# Reviewing an antibody Fv against Brachyspira CheW

The binder covers a surface of the Brachyspira chemotaxis protein CheW made of strands, a short helical stretch and neighbouring loops. Exposed valines, leucines and isoleucines lie there among charged and polar side chains.

Target sequence: MLDNQKINASEIAQIGGVGIGAEENASTEPSQQFLVFKIDNEEYALDVLSIEGIVGVTTITPVPGSPKYMRGLINLRGNILHIVDIRMRFGLERRDDRSIENDVIIVISTSNRRFGILADMVSDVITVYESQMTATPIANVSGLQISNVIRLENKIIMVLPIEDIVKSNDAISKAIV

Starting Fv: VH: QVQLQESGPGLVKPSETLSLTCTVSGFPVSLYLLHWVRQAPGKGLEWLGVILGERFRHYNTPFTSRLTISVDTSKNQFSLKLSSVTAADTAVYYCARYRDSSLLHWGQGTLVTVSS VL: EIVLTQSPDFQSVTPKEKVTITCRASQSVGNNLHWYQQKPDQSPKLLIKHATQSMSGIPSRFSGSGSGTDFTLTINSLEAEDAATYYCQQTNQLPLTFGQGTKLEIK

Folding the sequences together gives this model.
Amino acid sequence: MLDNQKINASEIAQIGGVGIGAEENASTEPSQQFLVFKIDNEEYALDVLSIEGIVGVTTITPVPGSPKYMRGLINLRGNILHIVDIRMRFGLERRDDRSIENDVIIVISTSNRRFGILADMVSDVITVYESQMTATPIANVSGLQISNVIRLENKIIMVLPIEDIVKSNDAISKAIV
Amino acid sequence: QVQLQESGPGLVKPSETLSLTCTVSGFPVSLYLLHWVRQAPGKGLEWLGVILGERFRHYNTPFTSRLTISVDTSKNQFSLKLSSVTAADTAVYYCARYRDSSLLHWGQGTLVTVSS
Amino acid sequence: EIVLTQSPDFQSVTPKEKVTITCRASQSVGNNLHWYQQKPDQSPKLLIKHATQSMSGIPSRFSGSGSGTDFTLTINSLEAEDAATYYCQQTNQLPLTFGQGTKLEIK
Repeated sequence: MLDNQKINASEIAQIGGVGIGAEENASTEPSQQFLVFKIDNEEYALDVLSIEGIVGVTTITPVPGSPKYMRGLINLRGNILHIVDIRMRFGLERRDDRSIENDVIIVISTSNRRFGILADMVSDVITVYESQMTATPIANVSGLQISNVIRLENKIIMVLPIEDIVKSNDAISKAIV
Repeated sequence: QVQLQESGPGLVKPSETLSLTCTVSGFPVSLYLLHWVRQAPGKGLEWLGVILGERFRHYNTPFTSRLTISVDTSKNQFSLKLSSVTAADTAVYYCARYRDSSLLHWGQGTLVTVSS
Repeated sequence: EIVLTQSPDFQSVTPKEKVTITCRASQSVGNNLHWYQQKPDQSPKLLIKHATQSMSGIPSRFSGSGSGTDFTLTINSLEAEDAATYYCQQTNQLPLTFGQGTKLEIK
């Protein structure tokens, strides 16, 4: 089990958010809950309180003239949602519509924006203590500054910088609300 | 249109289990962050817990031993069970949907009284 | 756990006057601080999200300000229908927490 570093979300919830691991006396240390998901077999995390929900992929309608990392729009029960293709945001190849039909859309809300991201799958939700996080510039991927990582016993998980996914200078950035 | 509606017994005896159901419409119950909040008469709001389908549950610390939140996808419902209740558990119970990093959609609330 | 302390607990206010309600967080919540209005026998209603952003349909007399640990809800010209209890709430971390509430009455 340590090789997987996987913690069942129901086990986390049953413990009341106290981390599971070798941490002794984990009584008052600040913690956060992160959704862990995969893109190209790499694991990423984002704050669970930044998501609205997780939905299955439906028909995505392309928007002419949009940035290439903007895959299109979906109709989520009468609400239009812009879908970011994270593969393309990282400079990877776009997958065709048939190969993503079993993927998920993570609906993200920030103070200024609401959009969906495509992910291959969602793995788990984990509780992360402040001592397990590093907030230092680690990498730059296609203009995305990766500066937050979660340190687990056998691996490091990169925190997706959701405030920077939609480039501030793109013409459609104001339309994502 | 998004709607949430609480239902369940209004009276529960001490030491028994309080059981409530939130019926939702306008969205699939298993795909969104859904919360329970309660309010004792004349008191403030108290957050109880959250669920995301079968993937995630988190309960407020005082309730971790007594509280279970679950979903029923076939009925588009999610539920609360609180065991070993006392008079201190008398409250109006609300279900709510999390959106825009806040609790945007609320049910009307249902009063549960714990009394012999 | 993040404790939110509201001030005042209660205020009786003359119509047309300005009302200020404060909320102090025990640690920074950034802008993940929201304000709710609750009228008697009703569910809470979200007024202001992310400290400063008024929800659609909320009268312009309501405004929010602040970030980090110190937040303010302002009602610039109180109306009779504003008599209610007001709560701040943080969503920066679990458990979600509310302030103890501020009850406003009309003189």

HC and LC mark the binder's heavy and light chains, and numbering is sequential along each chain. Every structure and outcome here is a computed view of the interface, not a laboratory measurement.

At the start, HC Leu31 pairs its backbone with target Ile54, and HC Phe56 rests against target Gln33, Val48 and Val125. HC Tyr98, LC Leu94 and LC Leu96 gather around target Leu49, while HC Arg97 and HC Arg99 form salt bridges to target Glu52. Each design is built from, and compared with, the best so far, called the reference.

## 1. HC Tyr32 to His and HC Arg99 to Gly

With both mutations in place, the binder is predicted to bind about as well as the start. In CDR-H1, histidine replaces tyrosine's packing against target Glu52 with a hydrogen bond to that residue's backbone. In CDR-H3, glycine gives up the Glu52 salt bridge but removes a positive charge near target Arg114. The pose shifts, and gains and losses may cancel. Neither mutation is kept.

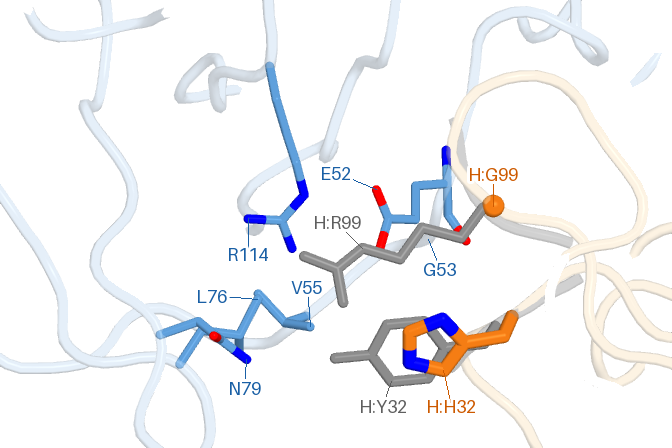
HC Tyr32 to His and HC Arg99 to Gly, with old side chains gray, new ones orange and target residues, including Glu52 and Arg114, blue. These views use one predicted model apiece and draw its polar contacts as dashes; a bond that most other predictions lack is treated as absent in the text.

## 2. LC Leu96 to Phe

When LC Leu96 to Phe enters the reference, predicted binding declines. Both side chains reach target Leu49 from CDR-L3, so the contacts do not explain the loss, though the rigid ring may fit less comfortably. Leucine stays.

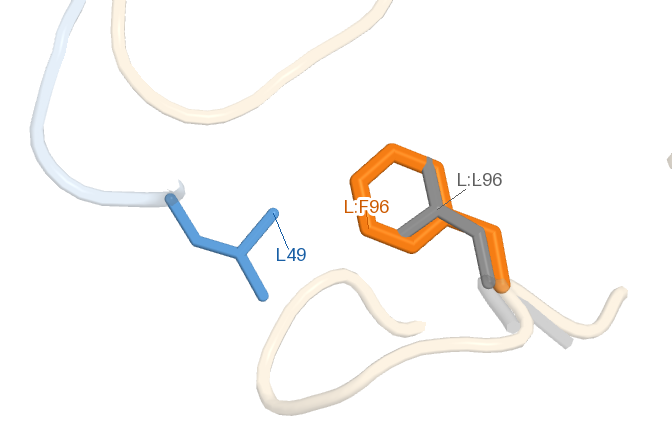
LC Leu96 to Phe beside target Leu49.

## 3. HC Leu31 to Ile

For the HC Leu31 to Ile variant, the modelled interface binds better. This CDR-H1 residue keeps its backbone bond to target Ile54 and its packing against Ile54 and Val55. Elsewhere, HC Asp100 gains a hydrogen bond to target Ser109, so the benefit may be indirect. This design becomes the reference.

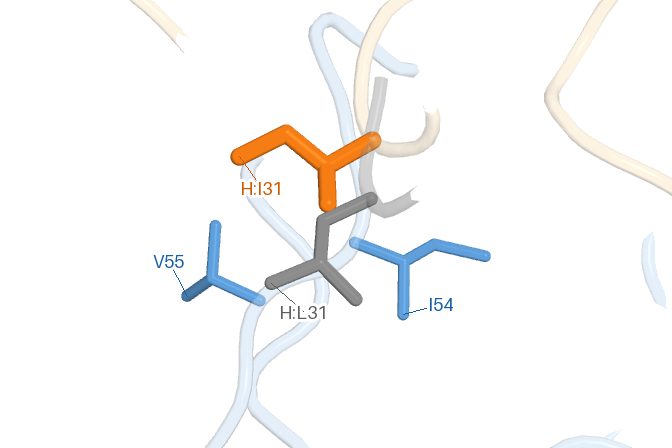
HC Leu31 to Ile with target Ile54 and Val55.

## 4. HC Asp100 to Gly

With HC Asp100 to Gly in CDR-H3, expected binding is much the same. Glycine removes a negative charge near target Glu52 but loses the hydrogen bonds to target Ser109. HC Arg97 also loses its salt bridge, and HC Tyr32 its contact with target Gly53. Reduced repulsion may offset these losses. The reference stands.

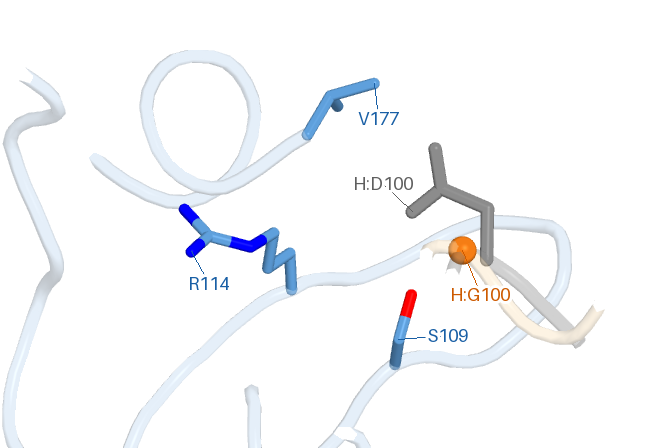
HC Asp100 to Gly near target Ser109 and Arg114.

## 5. HC Arg99 to Gly and LC Gln93 to Lys

When this pair is introduced, predicted binding improves. Glycine again removes both a salt bridge to target Glu52 and a like charge near target Arg114. HC Asp100 loses its unfavourable closeness to Glu52 and its bond to target Ser109. The CDR-L3 lysine only grazes the target, as glutamine does. Less repulsion could explain the gain, but neither mutation is tested alone. Both carry forward.

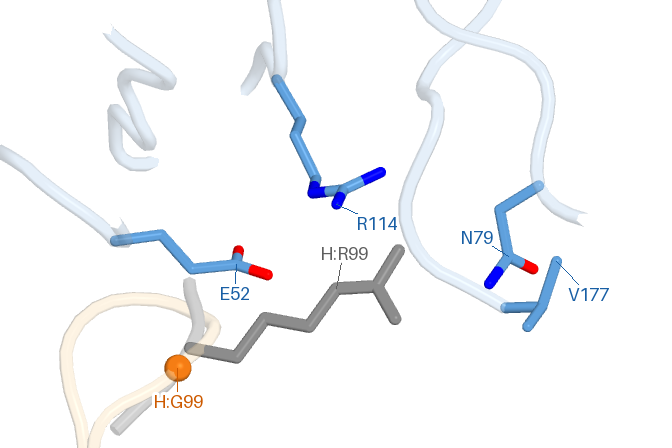
HC Arg99 to Gly near target Glu52 and Arg114.

## 6. HC Tyr98 to Asp and LC Ser56 to Thr

For this variant, the computed interface binds worse. HC Tyr98 in CDR-H3 lies against target Leu49 and hydrogen-bonds to its backbone, whereas aspartate meets target Thr136 in a different pose. LC position 56, in CDR-L2, makes no lasting contact either way, so losing the aromatic cover on Leu49 is the likelier cause. Both are dropped.

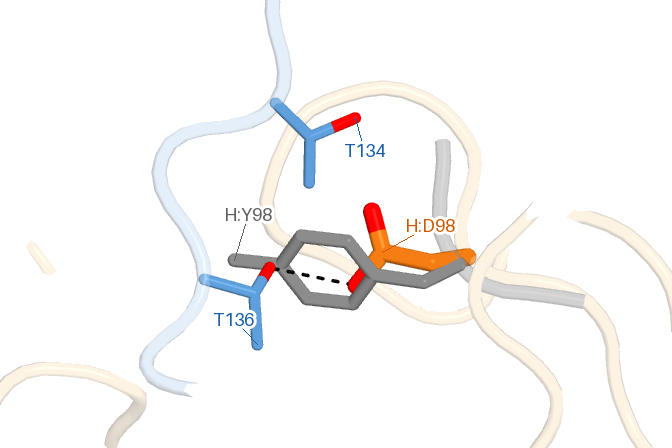
HC Tyr98 to Asp near target Thr134 and Thr136, with the old binder laid onto the new pose.

## 7. HC Leu52 to Asp and HC Ser101 to Thr

With these mutations in place, the binder is predicted to bind far worse. In the reference, HC Leu52 in CDR-H2 brushes target Ile54, and HC Ser101 in CDR-H3 bonds to the backbone of target Ser109. The variant cannot be placed reliably, so its contacts are unknown. A charge beside hydrophobic Ile54 could be costly. Neither is kept.

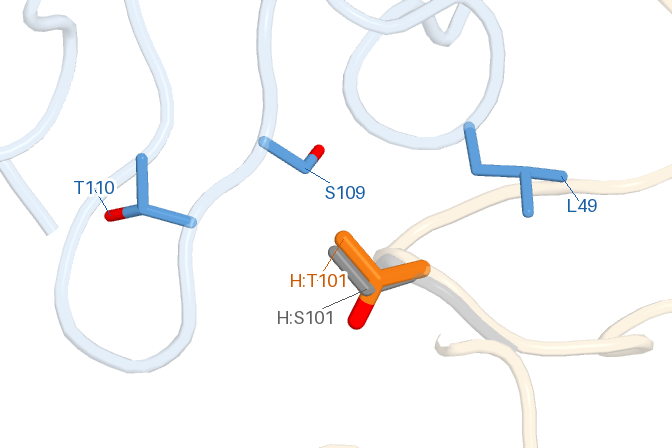
HC Ser101 to Thr with target Leu49, Ser109 and Thr110.

## 8. HC Asp100 to Glu and HC Ser101 to Thr

When both enter the reference, predicted binding holds steady. Glutamate, like aspartate, only skims target Glu52 and Ser109, while threonine trades serine's hydrogen bond for packing against Ser109. Threonine's tolerance here points to HC Asp52 as the problem in design 7, without proving it. The reference is unchanged.

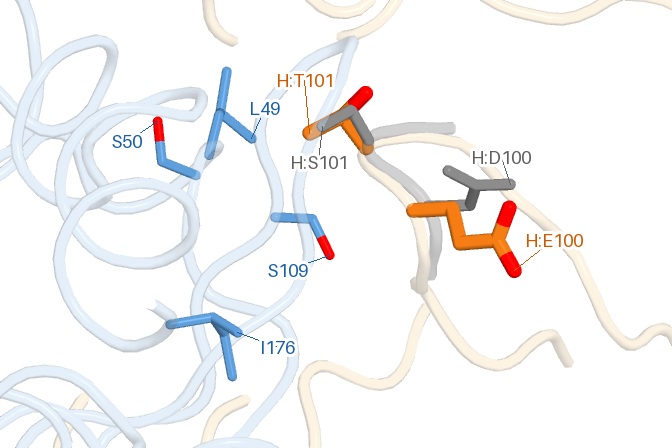
HC Asp100 to Glu and HC Ser101 to Thr near target Leu49, Ser50 and Ser109.

## 9. HC Arg57 to Ile and HC Arg97 to His

For this pair, the modelled interface binds about the same. CDR-H2 loses the faint contact of HC Arg57 with target Ala13, and CDR-H3 loses the bridge from HC Arg97 to target Glu52. Neither replacement engages the target consistently, which suggests that the bridge is dispensable. Both arginines remain.

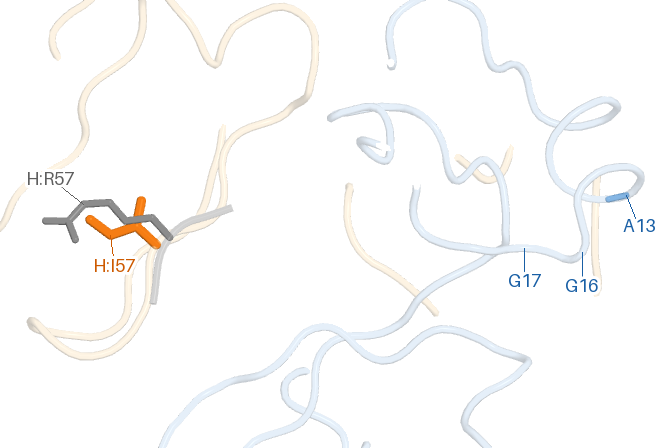
HC Arg57 to Ile near target Ala13, Gly16 and Gly17.

## 10. HC Arg55 to Leu

With HC Arg55 to Leu in CDR-H2, the binder is expected to bind better. Arginine hardly reaches target Ile54 and Val122, whereas leucine, in a shifted pose, settles against target Val122, Asp124 and Val125. A compact nonpolar side chain probably suits these strand valines better than a long charged one. This design is the new reference.

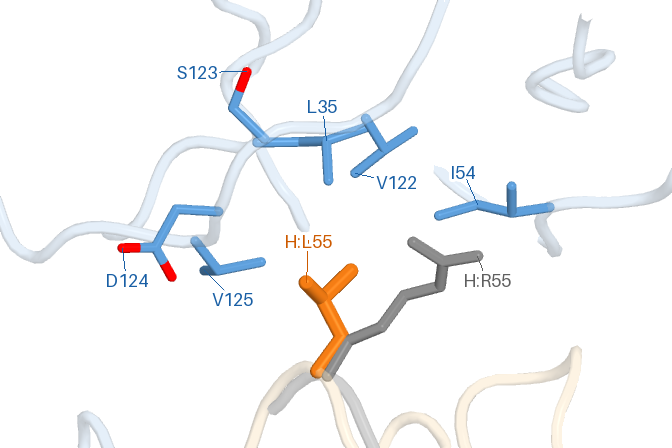
HC Arg55 to Leu with target Ile54, Val122, Asp124 and Val125.

## 11. HC Ile31 to Asp and LC Leu94 to Phe

When these mutations are introduced, computed binding improves. Aspartate preserves the backbone bond to target Ile54 and the contact with Val55. The larger CDR-L3 phenylalanine adds target Val48 to leucine's contacts with Gln33 and Leu49.

The pose shifts: HC Tyr32 reaches target Val55, HC Leu33 meets target Val48 and pairs backbones with Glu52, and HC Ser101 loses its bond to target Ser109. Fuller hydrophobic cover and backbone pairing may explain the gain, but credit cannot be divided. Both carry forward.

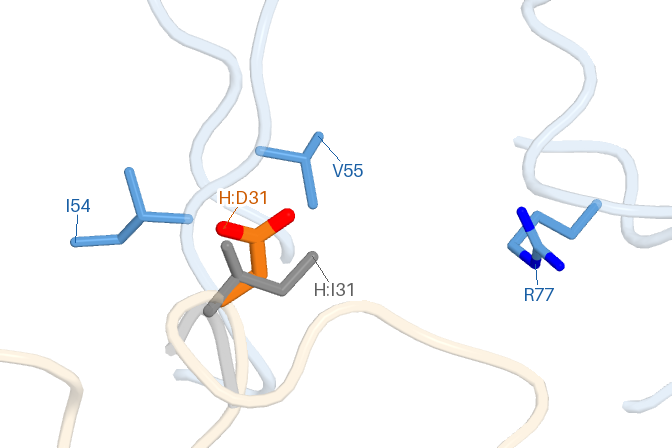
HC Ile31 to Asp with target Ile54, Val55 and Arg77.

## 12. HC Phe56 to Tyr

For the HC Phe56 to Tyr variant, predicted binding is essentially unchanged. The CDR-H2 ring still covers target Gln33, Val48 and Val125 and adds a hydrogen bond to Gln33. A shifted pose restores the HC Ser101 bond but brings HC Arg97 near target Arg114, perhaps cancelling any benefit. Phenylalanine stays.

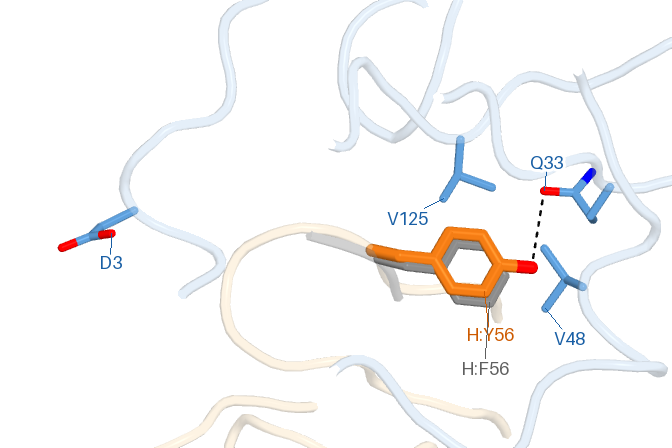
HC Phe56 to Tyr with target Gln33, Val48 and Val125.

## 13. HC Phe56 to Arg and HC His58 to Lys

With both CDR-H2 mutations in place, modelled binding is far worse. Arginine retains only target Val125 from the ring's contacts, although lysine sits against target Gln33 more fully than histidine. The pose shifts and the HC Ser101 bond returns, but HC Tyr32, HC Leu33 and HC Leu55 lose target Val55, Ile51 and Val122 respectively. Replacing a ring with charge likely disrupts the hydrophobic patch, though lysine may contribute. Both are dropped.

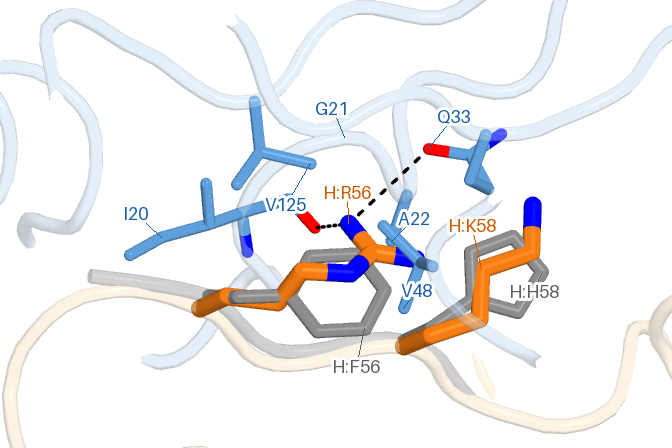
HC Phe56 to Arg and HC His58 to Lys near target Gln33, Val48 and Val125, with the old binder laid onto the new pose.

## 14. HC Asp31 to Glu

When HC Asp31 to Glu enters the reference, expected binding holds steady. In a shifted pose, the longer side chain adds packing against target Ile54 and a salt bridge to target Arg77. The backbone bond persists, as with every residue tried here, and may matter more than these additions. Aspartate stays.

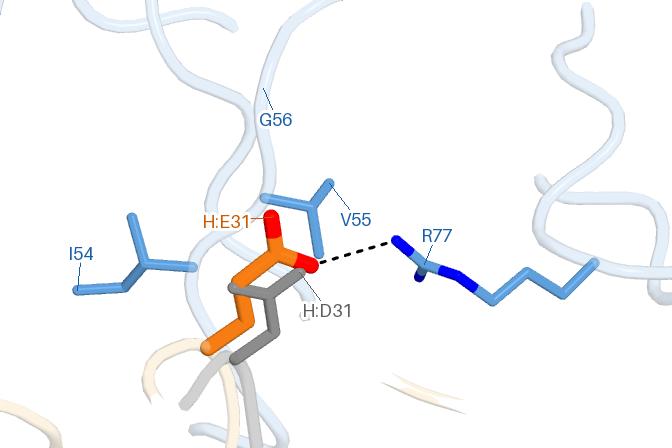
HC Asp31 to Glu with target Ile54, Val55 and Arg77.

## 15. HC Asp100 to Gln

For the HC Asp100 to Gln variant, the computed interface binds about equally well. Aspartate's salt bridge to target Lys174, present in this reference, gives way to backbone hydrogen bonds to target Glu52 and Ser109. LC Gln53 gains a bond to target Asn112, while HC Arg97 approaches the like-charged target Arg114. The exchange appears even, and the reference stands.

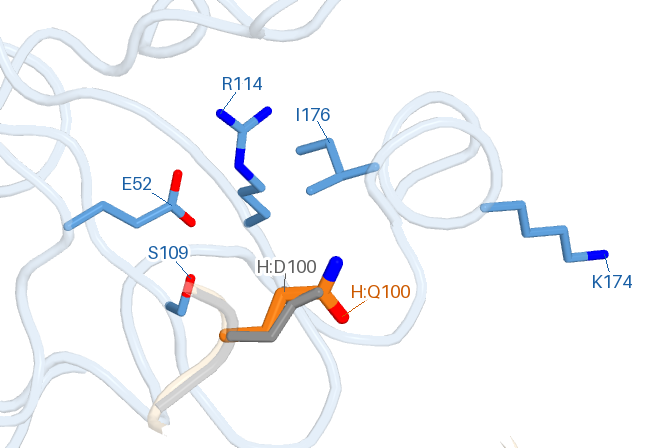
HC Asp100 to Gln with target Glu52, Ser109 and Lys174.

## What CheW wants from a binder

Design 11 is the overall best, with a confidently modelled interface and far better predicted binding than the start. It carries HC Asp31, HC Leu55, HC Gly99, LC Lys93 and LC Phe94.

Final Fv: VH: QVQLQESGPGLVKPSETLSLTCTVSGFPVSDYLLHWVRQAPGKGLEWLGVILGELFRHYNTPFTSRLTISVDTSKNQFSLKLSSVTAADTAVYYCARYGDSSLLHWGQGTLVTVSS VL: EIVLTQSPDFQSVTPKEKVTITCRASQSVGNNLHWYQQKPDQSPKLLIKHATQSMSGIPSRFSGSGSGTDFTLTINSLEAEDAATYYCQQTNKFPLTFGQGTKLEIK

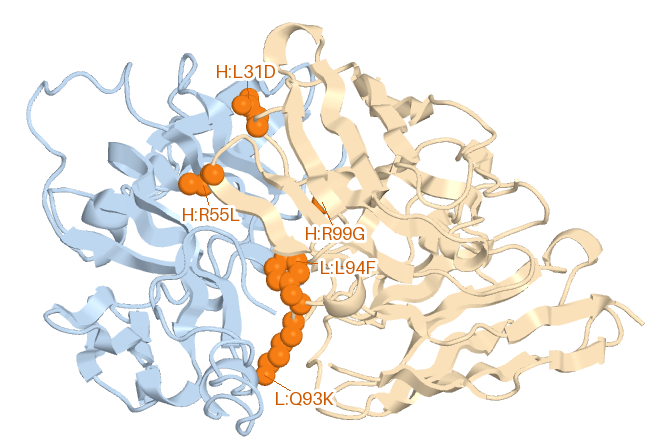
The final complex, with the target pale blue, the binder pale orange and side chains that differ from the start as orange spheres.

The predictions favour nonpolar cover for the target's exposed aliphatic residues. That means leucine at HC 55 against Val122 and Val125, and phenylalanine or tyrosine at HC 56 over Val48. Around target Leu49, they favour HC Tyr98 and LC Leu96, joined by LC Phe94, whose gain is seen only alongside HC Asp31. CDR-H1 is best kept paired with the backbones of target Ile54 and Glu52, although HC 31 accepts aliphatic or acidic side chains.

Salt bridges appear to count for less: HC 100 tolerates varied residues, and bridges to target Glu52 can be lost with little predicted cost. The predictions argue against phenylalanine at LC 96 and, on the evidence of paired mutations, against charged replacements for HC Leu52, HC Phe56 or HC Tyr98.